# Reading a nanobody interface with a tRNA synthetase RNA-binding protein

The starting design is a 119-residue nanobody modelled with all three CDR loops against its target, a tRNA synthetase RNA-binding protein from Betaproteobacteria. All structures and outcomes here are computed predictions, unverified by experiment.

Target: MSKARLAAGADDDKVRLDKWLWAARFYKTRQLAHEALELGRVLVGGERVKGSRVAKEGDQLLIRIERLEYKVTILALATQRRPAREAQLLYSESAESVTAREHQIALQKAEHASYPHGDGRPTKKARRDISRFKDSW

Starting design: EVQLVESGGGLVQPGGSLRLSCAASGFDMNFHYLSWVRQAPGKGLEWVATILPSRDFIDYVDSVKGRFTISRDNAKKSLYLQMNSLRAEDTAVYYCAKTNYFTKRIRSRGQGTLVTVSS

Predicted starting complex, target first:
């Protein structure tokens, strides 16, 4: 009754990329992941793909979320959403990708501070919201 | 080409120890889930242990925790399973495999090595 003996190269391991993105916790729902693929916010090997694309181990993804980028390689497929600590085991990400994203965060903060929108001054509520946003990562 | 070749099996008494080796070639061990799986006579495959070196990740089936240790040697391109405190129920053919840890599917494996634990 073990499923571990299936032949190498069998196609019954099909996991759609939208499901994988959700399982790996890049998107809160599979529908959001599907929409991101359709809008070209997730690239595979540098190319836009259809929302029905099947995920493969070794796929190199560029994932764009709110102007932030995650460059990851799929290490394992999953059919269920993984707890946060397990989600990182589904992919690899280089230190270069993490560093570039942190730099982009710093640039966005500098850009926001340079452009007055409304009064432009942070309030106590805005400071609290910024702190809660960082904690949600 | 991916190649996995197991060795180190044999006959051992209960309570004894064996060390299994797996020569791996054709891929970068750091970025693959590498597993030991076993098949007892007349039974299906059982996952035993997994290592993912790039994440310093190791996991074991509950029945072998504290008795078995998975490890690898990058320089020798080898995967190991140190088996201590062996029991009759550990009798099986042991396979070294590239796997998907989360679905427990085997991507490739070797021919296996027989471990027999008997009085």
């Amino acid at each position: 009754m073990s499923k571990a003996r299936l032949a190498a190269g069998a196609d019954d391991d099909k996991v759609r990329l939208d499901k994988w993105l959700w399982a790996a916790r890049f998107y809160k729902t599979r529908q959001l992941a599907h929409e991101a693929l359709e809008l070209g916010r997730v690239l595979v090997g540098g190319e836009r793909v259809k929302g029905s694309r099947v995920a493969k181990e070794g796929d190199q993804l560029l994932i764009r979320i709110e102007r932030l980028e995650y460059k990851v390689t799929i290490l394992a497929l999953a059919t269920q959403r993984r707890p946060a600590r397990e989600a990182q085991l589904l992919y690899s990400e280089s230190a270069e990708s993490v560093t570039a994203r942190e730099h982009q965060i710093a640039l966005q903060k500098a850009e926001h501070a340079s452009y007055p929108h409304g009064d432009g001054r942070p309030t106590k509520k805005a400071r609290r919201d910024i702190s809660r946003f960082k904690d949600s990562w | 080409e991916v190649q996995l070749v197991e060795s180190g099996g044999g006959l051992v008494q209960p309570g004894g120890s064996l060390r299994l080796s797996c020569a791996a070639s054709g891929f970068d061990m750091n970025f693959h889930y590498l597993s030991w799986v076993r098949q007892a006579p007349g039974k299906g495959l059982e996952w035993v242990a997994t290592i993912l070196p790039s994440r310093d990740f190791i996991d074991y089936v509950d029945s072998v925790k504290g008795r078995f240790t998975i490890s690898r040697d990058n320089a020798k391109k080898s995967l190991y399973l140190q088996m201590n405190s062996l029991r009759a129920e550990d009798t099986a053919v042991y396979y070294c495999a590239k796997t998907n840890y989360f679905t427990k599917r085997i991507r490739s494996r070797g021919q296996g090595t027989l471990v027999t634990v008997s009085s």

Numbering runs sequentially along each chain, without an antibody scheme. The binder's Tyr33 (CDR1), Leu52, Arg55 and Phe57 (CDR2), and Asn100 and Phe102 (CDR3) gather around the target's Leu75–Leu77 loop and helical Leu89. Binder Arg105 and Arg107 form salt bridges with acidic target residues.

Each variant changes the binder and is compared with the reference, the best design so far.

## CDR2 and the far end of CDR3

Problem: Binder Arg55 rests on target Leu89 and hydrogen-bonds to the backbone of Gln88 and Tyr91, while binder Arg107 pairs with target Glu57. Can I order p.Arg55Lys/p.Arg107Tyr without worrying about losing binding?

Solution: Yes, predicted binding improves greatly, and this becomes the reference. Lys55 keeps arginine's contacts, and Tyr107 both packs against and hydrogen-bonds to target Glu57. The pose shifts, bringing binder Trp47 and Val61 onto target Leu6 and Ala4 but breaking Arg105's salt bridge to target Asp13. Neither change can take sole credit.

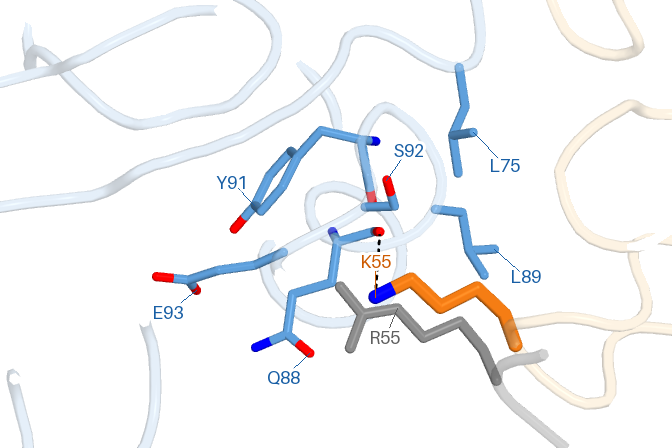
The p.Arg55Lys change, with the old side chain gray, the new one orange, and target residues including Gln88, Leu89 and Tyr91 blue. These views use one predicted model apiece and draw its polar contacts as dashes; the description keeps to bonds found in a majority of the models.

Problem: Binder Tyr107 now lies against target Glu57. Does p.Tyr107Ala leave binding increased, decreased or unchanged?

Solution: Sharply decreased, in the prediction. Ala107 makes no lasting contact, and binder Val61 leaves target Ala4. Alanine probably lacks both the reach and the hydrogen-bonding group this site favors.

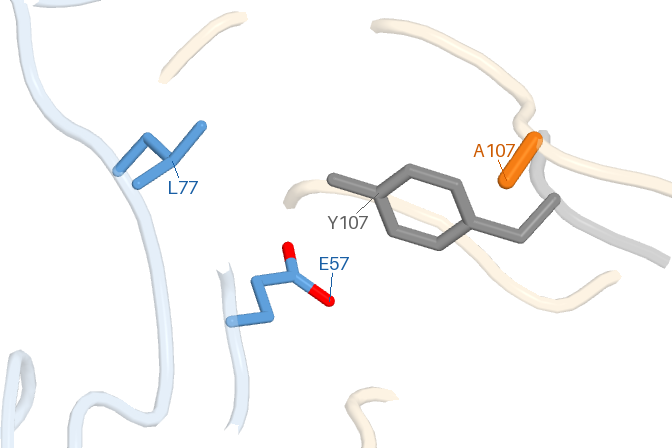
The p.Tyr107Ala change beside target Glu57 and Leu77.

Problem: In CDR3, Lys104 leans on target Arg5, and Arg105 touches target Ala10 and hydrogen-bonds to its backbone. Would p.Lys104Gln/p.Arg105Tyr be worth keeping?

Solution: No, predicted binding declines steeply. Two positive charges disappear, but the variant cannot be placed reliably, so contacts cannot show which change is responsible.

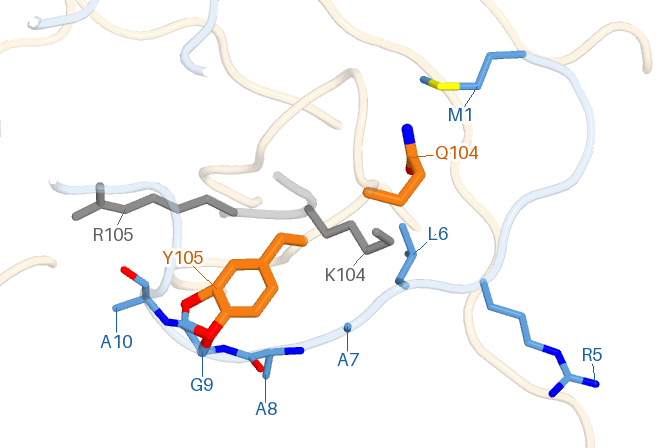
The p.Lys104Gln/p.Arg105Tyr changes near target Met1 and Arg5 through Ala10.

Problem: Binder Phe57 covers target Leu89. If we introduce p.Phe57Leu, should we expect improvement?

Solution: No, expect a decline. Leu57 still meets target Leu89, though binder Val61 loses target Ala4. The broader aromatic ring may shield the target's leucine better.

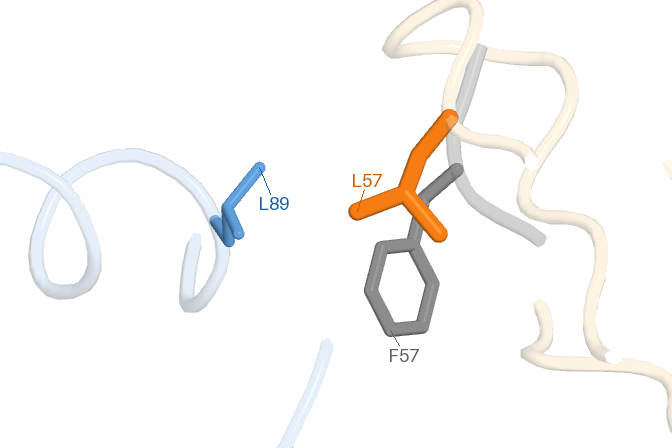
The p.Phe57Leu change beside target Leu89.

Problem: Binder Lys104 lies against target Arg5. Can I order p.Lys104Gly without risking binding?

Solution: Yes, binding is predicted to improve, and Gly104 joins the reference. Glycine only grazes target Arg5 through Ala7. Binder Arg105 regains its salt bridge to target Asp13, while binder Leu52 and Val61 lose their packing. Removing a positive charge beside an arginine may help, as may glycine's flexible backbone.

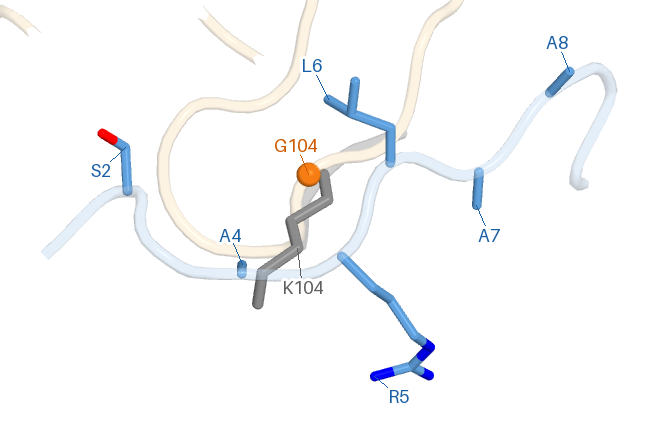
The p.Lys104Gly change near target Arg5, Leu6 and Ala7.

## Around target Leu75 and Leu89

Problem: Phe31 in CDR1 only brushes target Leu75 and Ser92, and Ser54 in CDR2 scarcely reaches that leucine. Is binding increased, decreased or unchanged by p.Phe31Met/p.Ser54Val?

Solution: Increased, by prediction, and both changes enter the reference. Met31 settles on target Thr73 and Leu75, and binder Val54 and Leu52 also close on Leu75. A nonpolar cluster around this leucine plausibly explains the gain, though each change's share is unknown.

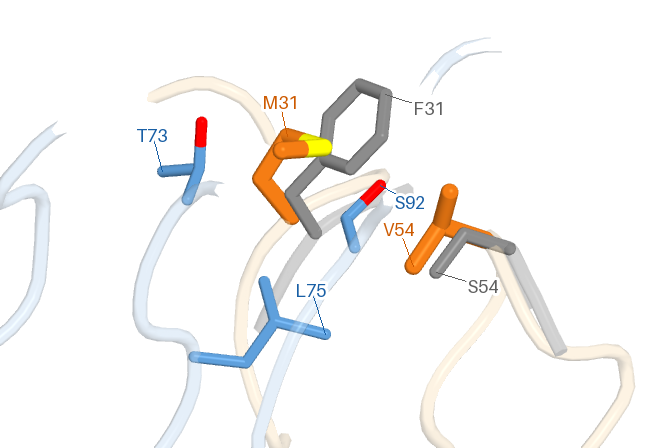
The p.Phe31Met/p.Ser54Val changes with target Thr73, Leu75 and Ser92.

Problem: Binder Lys55 spans target Leu75 and Leu89 while bonding to the Gln88 and Tyr91 backbone. Binder Phe102 nestles among target Ala76, Arg82, Leu89 and Leu90. Would p.Lys55Arg/p.Phe102Leu be worth adopting?

Solution: No, modelled binding falls heavily. Arg55 retains both hydrogen bonds, whereas Leu102 gives up target Ala76 and Arg82 and picks up Met1. Losing the ring is the likelier cause, but it is not tested alone.

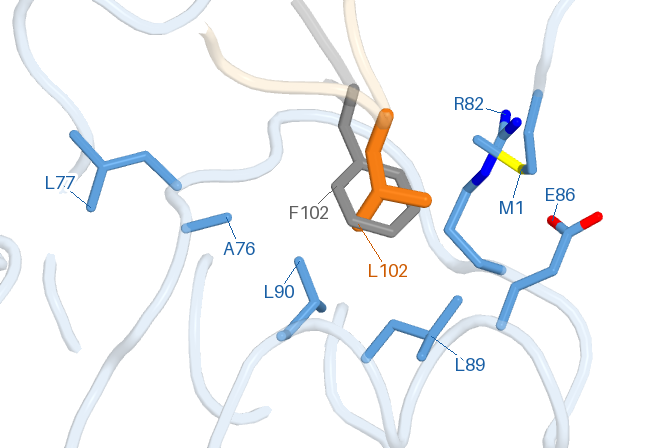
The p.Phe102Leu change among target Ala76, Arg82, Leu89 and Leu90.

Problem: With binder Lys55 and Phe102 making those same contacts, should we expect p.Lys55His/p.Phe102Tyr to improve the binder?

Solution: No, expect weaker binding. His55 keeps the backbone bonds but leaves target Leu75. Tyr102 gains a hydrogen bond to the backbone of target Glu86 but leaves Leu89. The added polar contact may not repay the lost nonpolar packing.

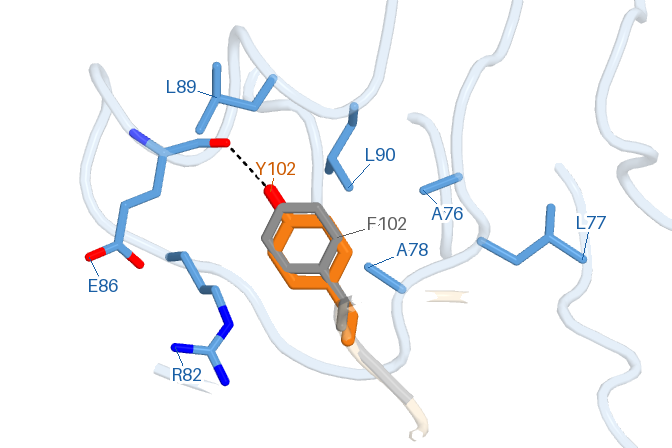
The p.Phe102Tyr change among target Ala76, Arg82, Glu86 and Leu90.

Problem: Binder Tyr33 sits on target Ala76 and hydrogen-bonds to the Leu89 backbone. Can I safely order p.Tyr33His?

Solution: No, predicted binding drops sharply. His33 makes only glancing contact, CDR2 repacks, and binder Lys55 loses both backbone bonds. Histidine is probably too short to replace tyrosine's hydroxyl, and the disturbance appears to spread.

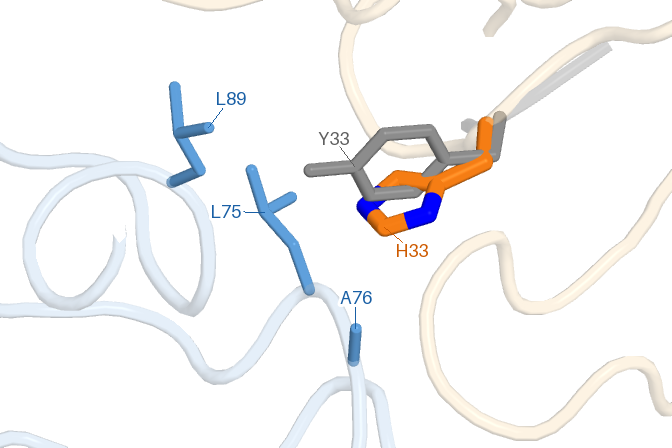
The p.Tyr33His change near target Leu75, Ala76 and Leu89.

## The start of CDR3 and the CDR2 loop

Problem: Binder Asn100 hydrogen-bonds to the backbone of target Leu77. How would you classify the effect of p.Asn100Leu on binding?

Solution: A large predicted decrease, with no dependable pose. Leucine is similar in size, but its side chain cannot hydrogen-bond, which may leave the target backbone without a partner.

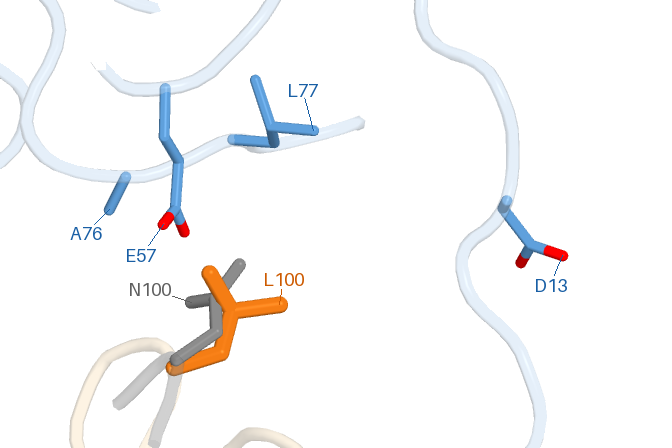
The p.Asn100Leu change near target Asp13, Glu57, Ala76 and Leu77.

Problem: Binder Val54 presses on target Leu75. If p.Val54Phe were adopted, would it be worth keeping?

Solution: No, computed binding declines. Phe54 contacts target Ser92 instead, and binder Leu52 also loses target Leu75. The ring seems too bulky for that cluster.

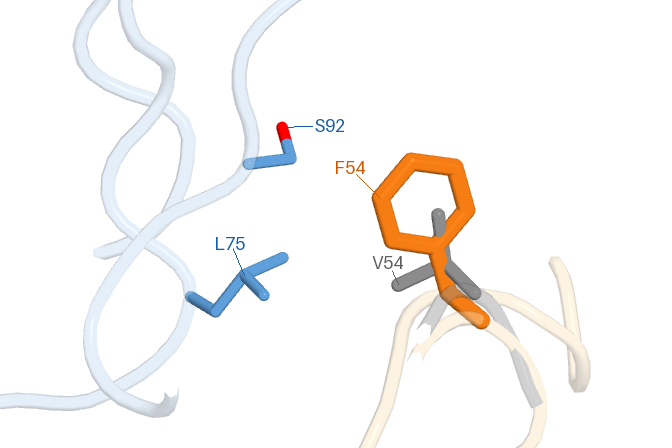
The p.Val54Phe change with target Leu75 and Ser92.

Problem: Tyr101 in CDR3 only skims target Met1 and Ser2. Should we expect improvement from p.Tyr101Glu?

Solution: No, expect a steep decline. No trustworthy pose emerges, and tyrosine's sparse contacts do not explain the loss. Its ring might support the loop's shape, or the new charge might be poorly tolerated.

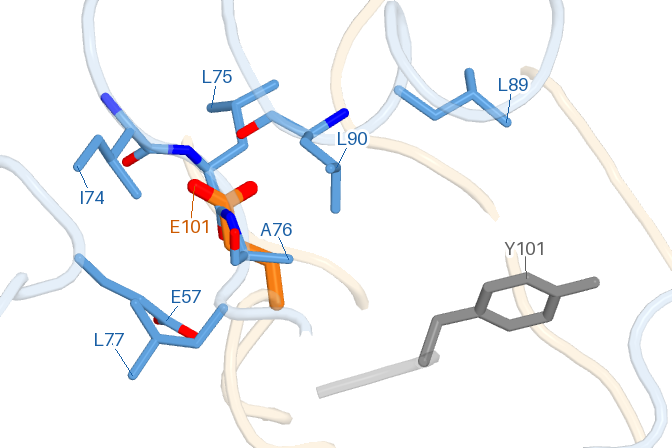
The p.Tyr101Glu variant laid onto the reference pose, with target Glu57, Leu75, Leu77 and Leu89.

Problem: Binder Val54 and Lys55 both touch target Leu75, and the lysine also engages target Gln88, Leu89 and Tyr91. Can I order p.Val54Trp/p.Lys55Leu without losing binding?

Solution: No, binding is expected to drop. Trp54 moves to target Ser92, as phenylalanine does, and Leu55 keeps only target Leu89. Lost packing and lost hydrogen bonds could both contribute.

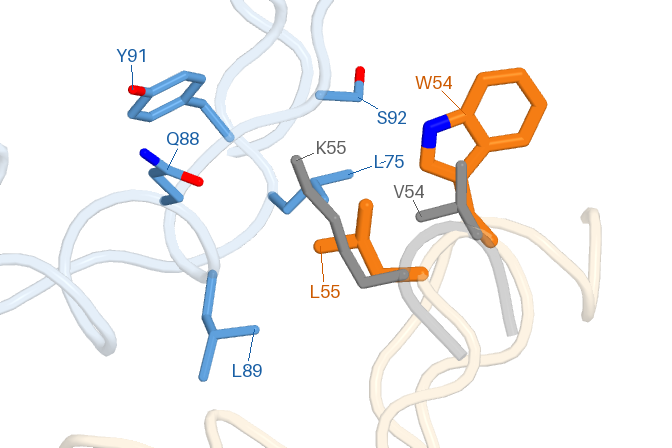
The p.Val54Trp/p.Lys55Leu changes near target Leu75, Gln88, Leu89, Tyr91 and Ser92.

Problem: Binder Tyr101 hardly meets the target, while Phe102 contacts target Ala76, Arg82, Leu89 and Leu90. Does p.Tyr101Ile/p.Phe102Lys increase, decrease or preserve binding?

Solution: Predicted binding decreases greatly, and the pose is uncertain. Lysine probably suits a site of leucines and arginine poorly, although losing Tyr101 may also matter.

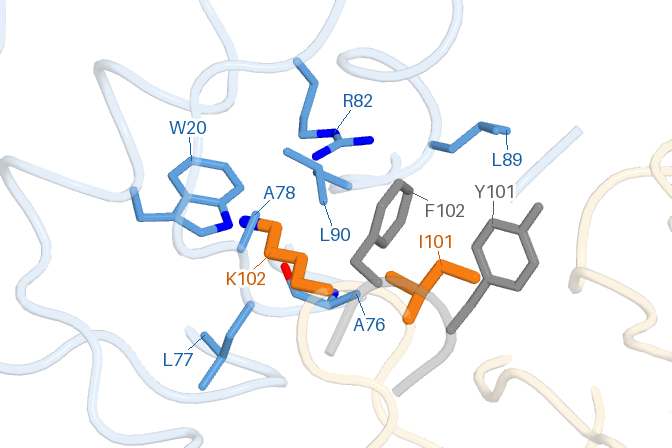
The p.Tyr101Ile/p.Phe102Lys variant laid onto the reference pose, with target Ala76, Arg82, Leu89 and Leu90.

Problem: Binder Asn100 bonds to the backbone of target Leu77, and Tyr101 brushes the target's N-terminus. Would p.Asn100Phe/p.Tyr101Arg be worth keeping?

Solution: No, predicted binding is much weaker, with no reliable placement. Phenylalanine cannot supply asparagine's hydrogen bond, but both positions also suffer when changed alone, so either could be responsible.

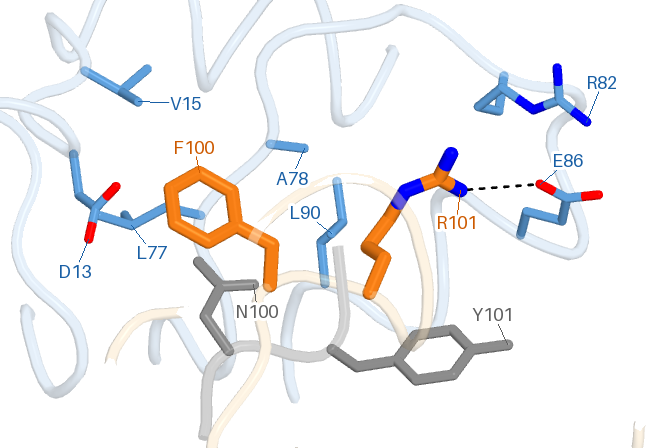
The p.Asn100Phe/p.Tyr101Arg changes near target Asp13, Leu77, Arg82 and Glu86.

Problem: Binder Phe57 rests on target Leu89, and Ile106 in CDR3 on target Leu6. Should we expect p.Phe57Val/p.Ile106Leu to improve binding?

Solution: No, expect a decline. Val57 still reaches target Leu89, but Leu106 nearly loses target Leu6, and binder Leu52 leaves target Leu75. Looser packing at either changed site may be the cause.

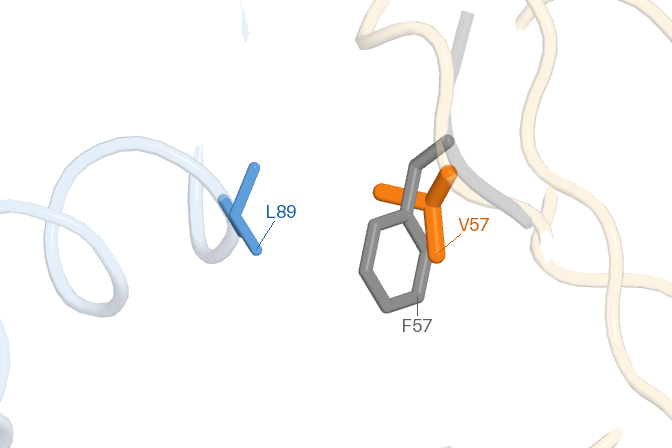
The p.Phe57Val change beside target Leu89.

## The whole interface

The best design carries p.Phe31Met/p.Ser54Val/p.Arg55Lys/p.Lys104Gly/p.Arg107Tyr. Its interface is confidently modelled, and it is predicted to bind far better than the start.

Best design: EVQLVESGGGLVQPGGSLRLSCAASGFDMNMHYLSWVRQAPGKGLEWVATILPVKDFIDYVDSVKGRFTISRDNAKKSLYLQMNSLRAEDTAVYYCAKTNYFTGRIYSRGQGTLVTVSS

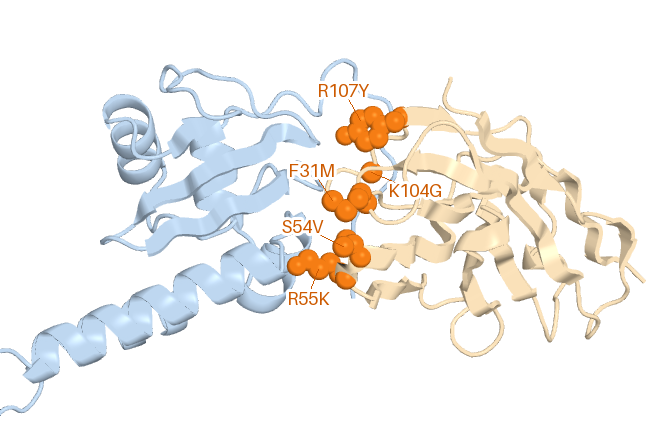
The whole final complex, with the target pale blue, the binder pale orange, and side chains that differ from the start as orange spheres.

The predictions favor nonpolar cover for the target's leucines. Binder Met31, Leu52 and a compact Val54 surround target Leu75, while binder Phe57 and Phe102 lay rings against target Leu89. Binder Ile106, with framework Val37 and Trp47, holds target Leu6.

They also favor well-placed polar groups: binder Tyr33, Lys55 and Asn100 bond to the target backbone, and binder Tyr107 reaches target Glu57. Glycine is preferred at binder position 104, and Tyr101 is worth retaining despite its faint contacts.

In the binder, the predictions argue against large aromatics at 54, smaller side chains at 33, 57 or 107, nonpolar ones at 100, and charge at 101. Replacing Phe102 also looks risky, though that evidence comes only from paired changes.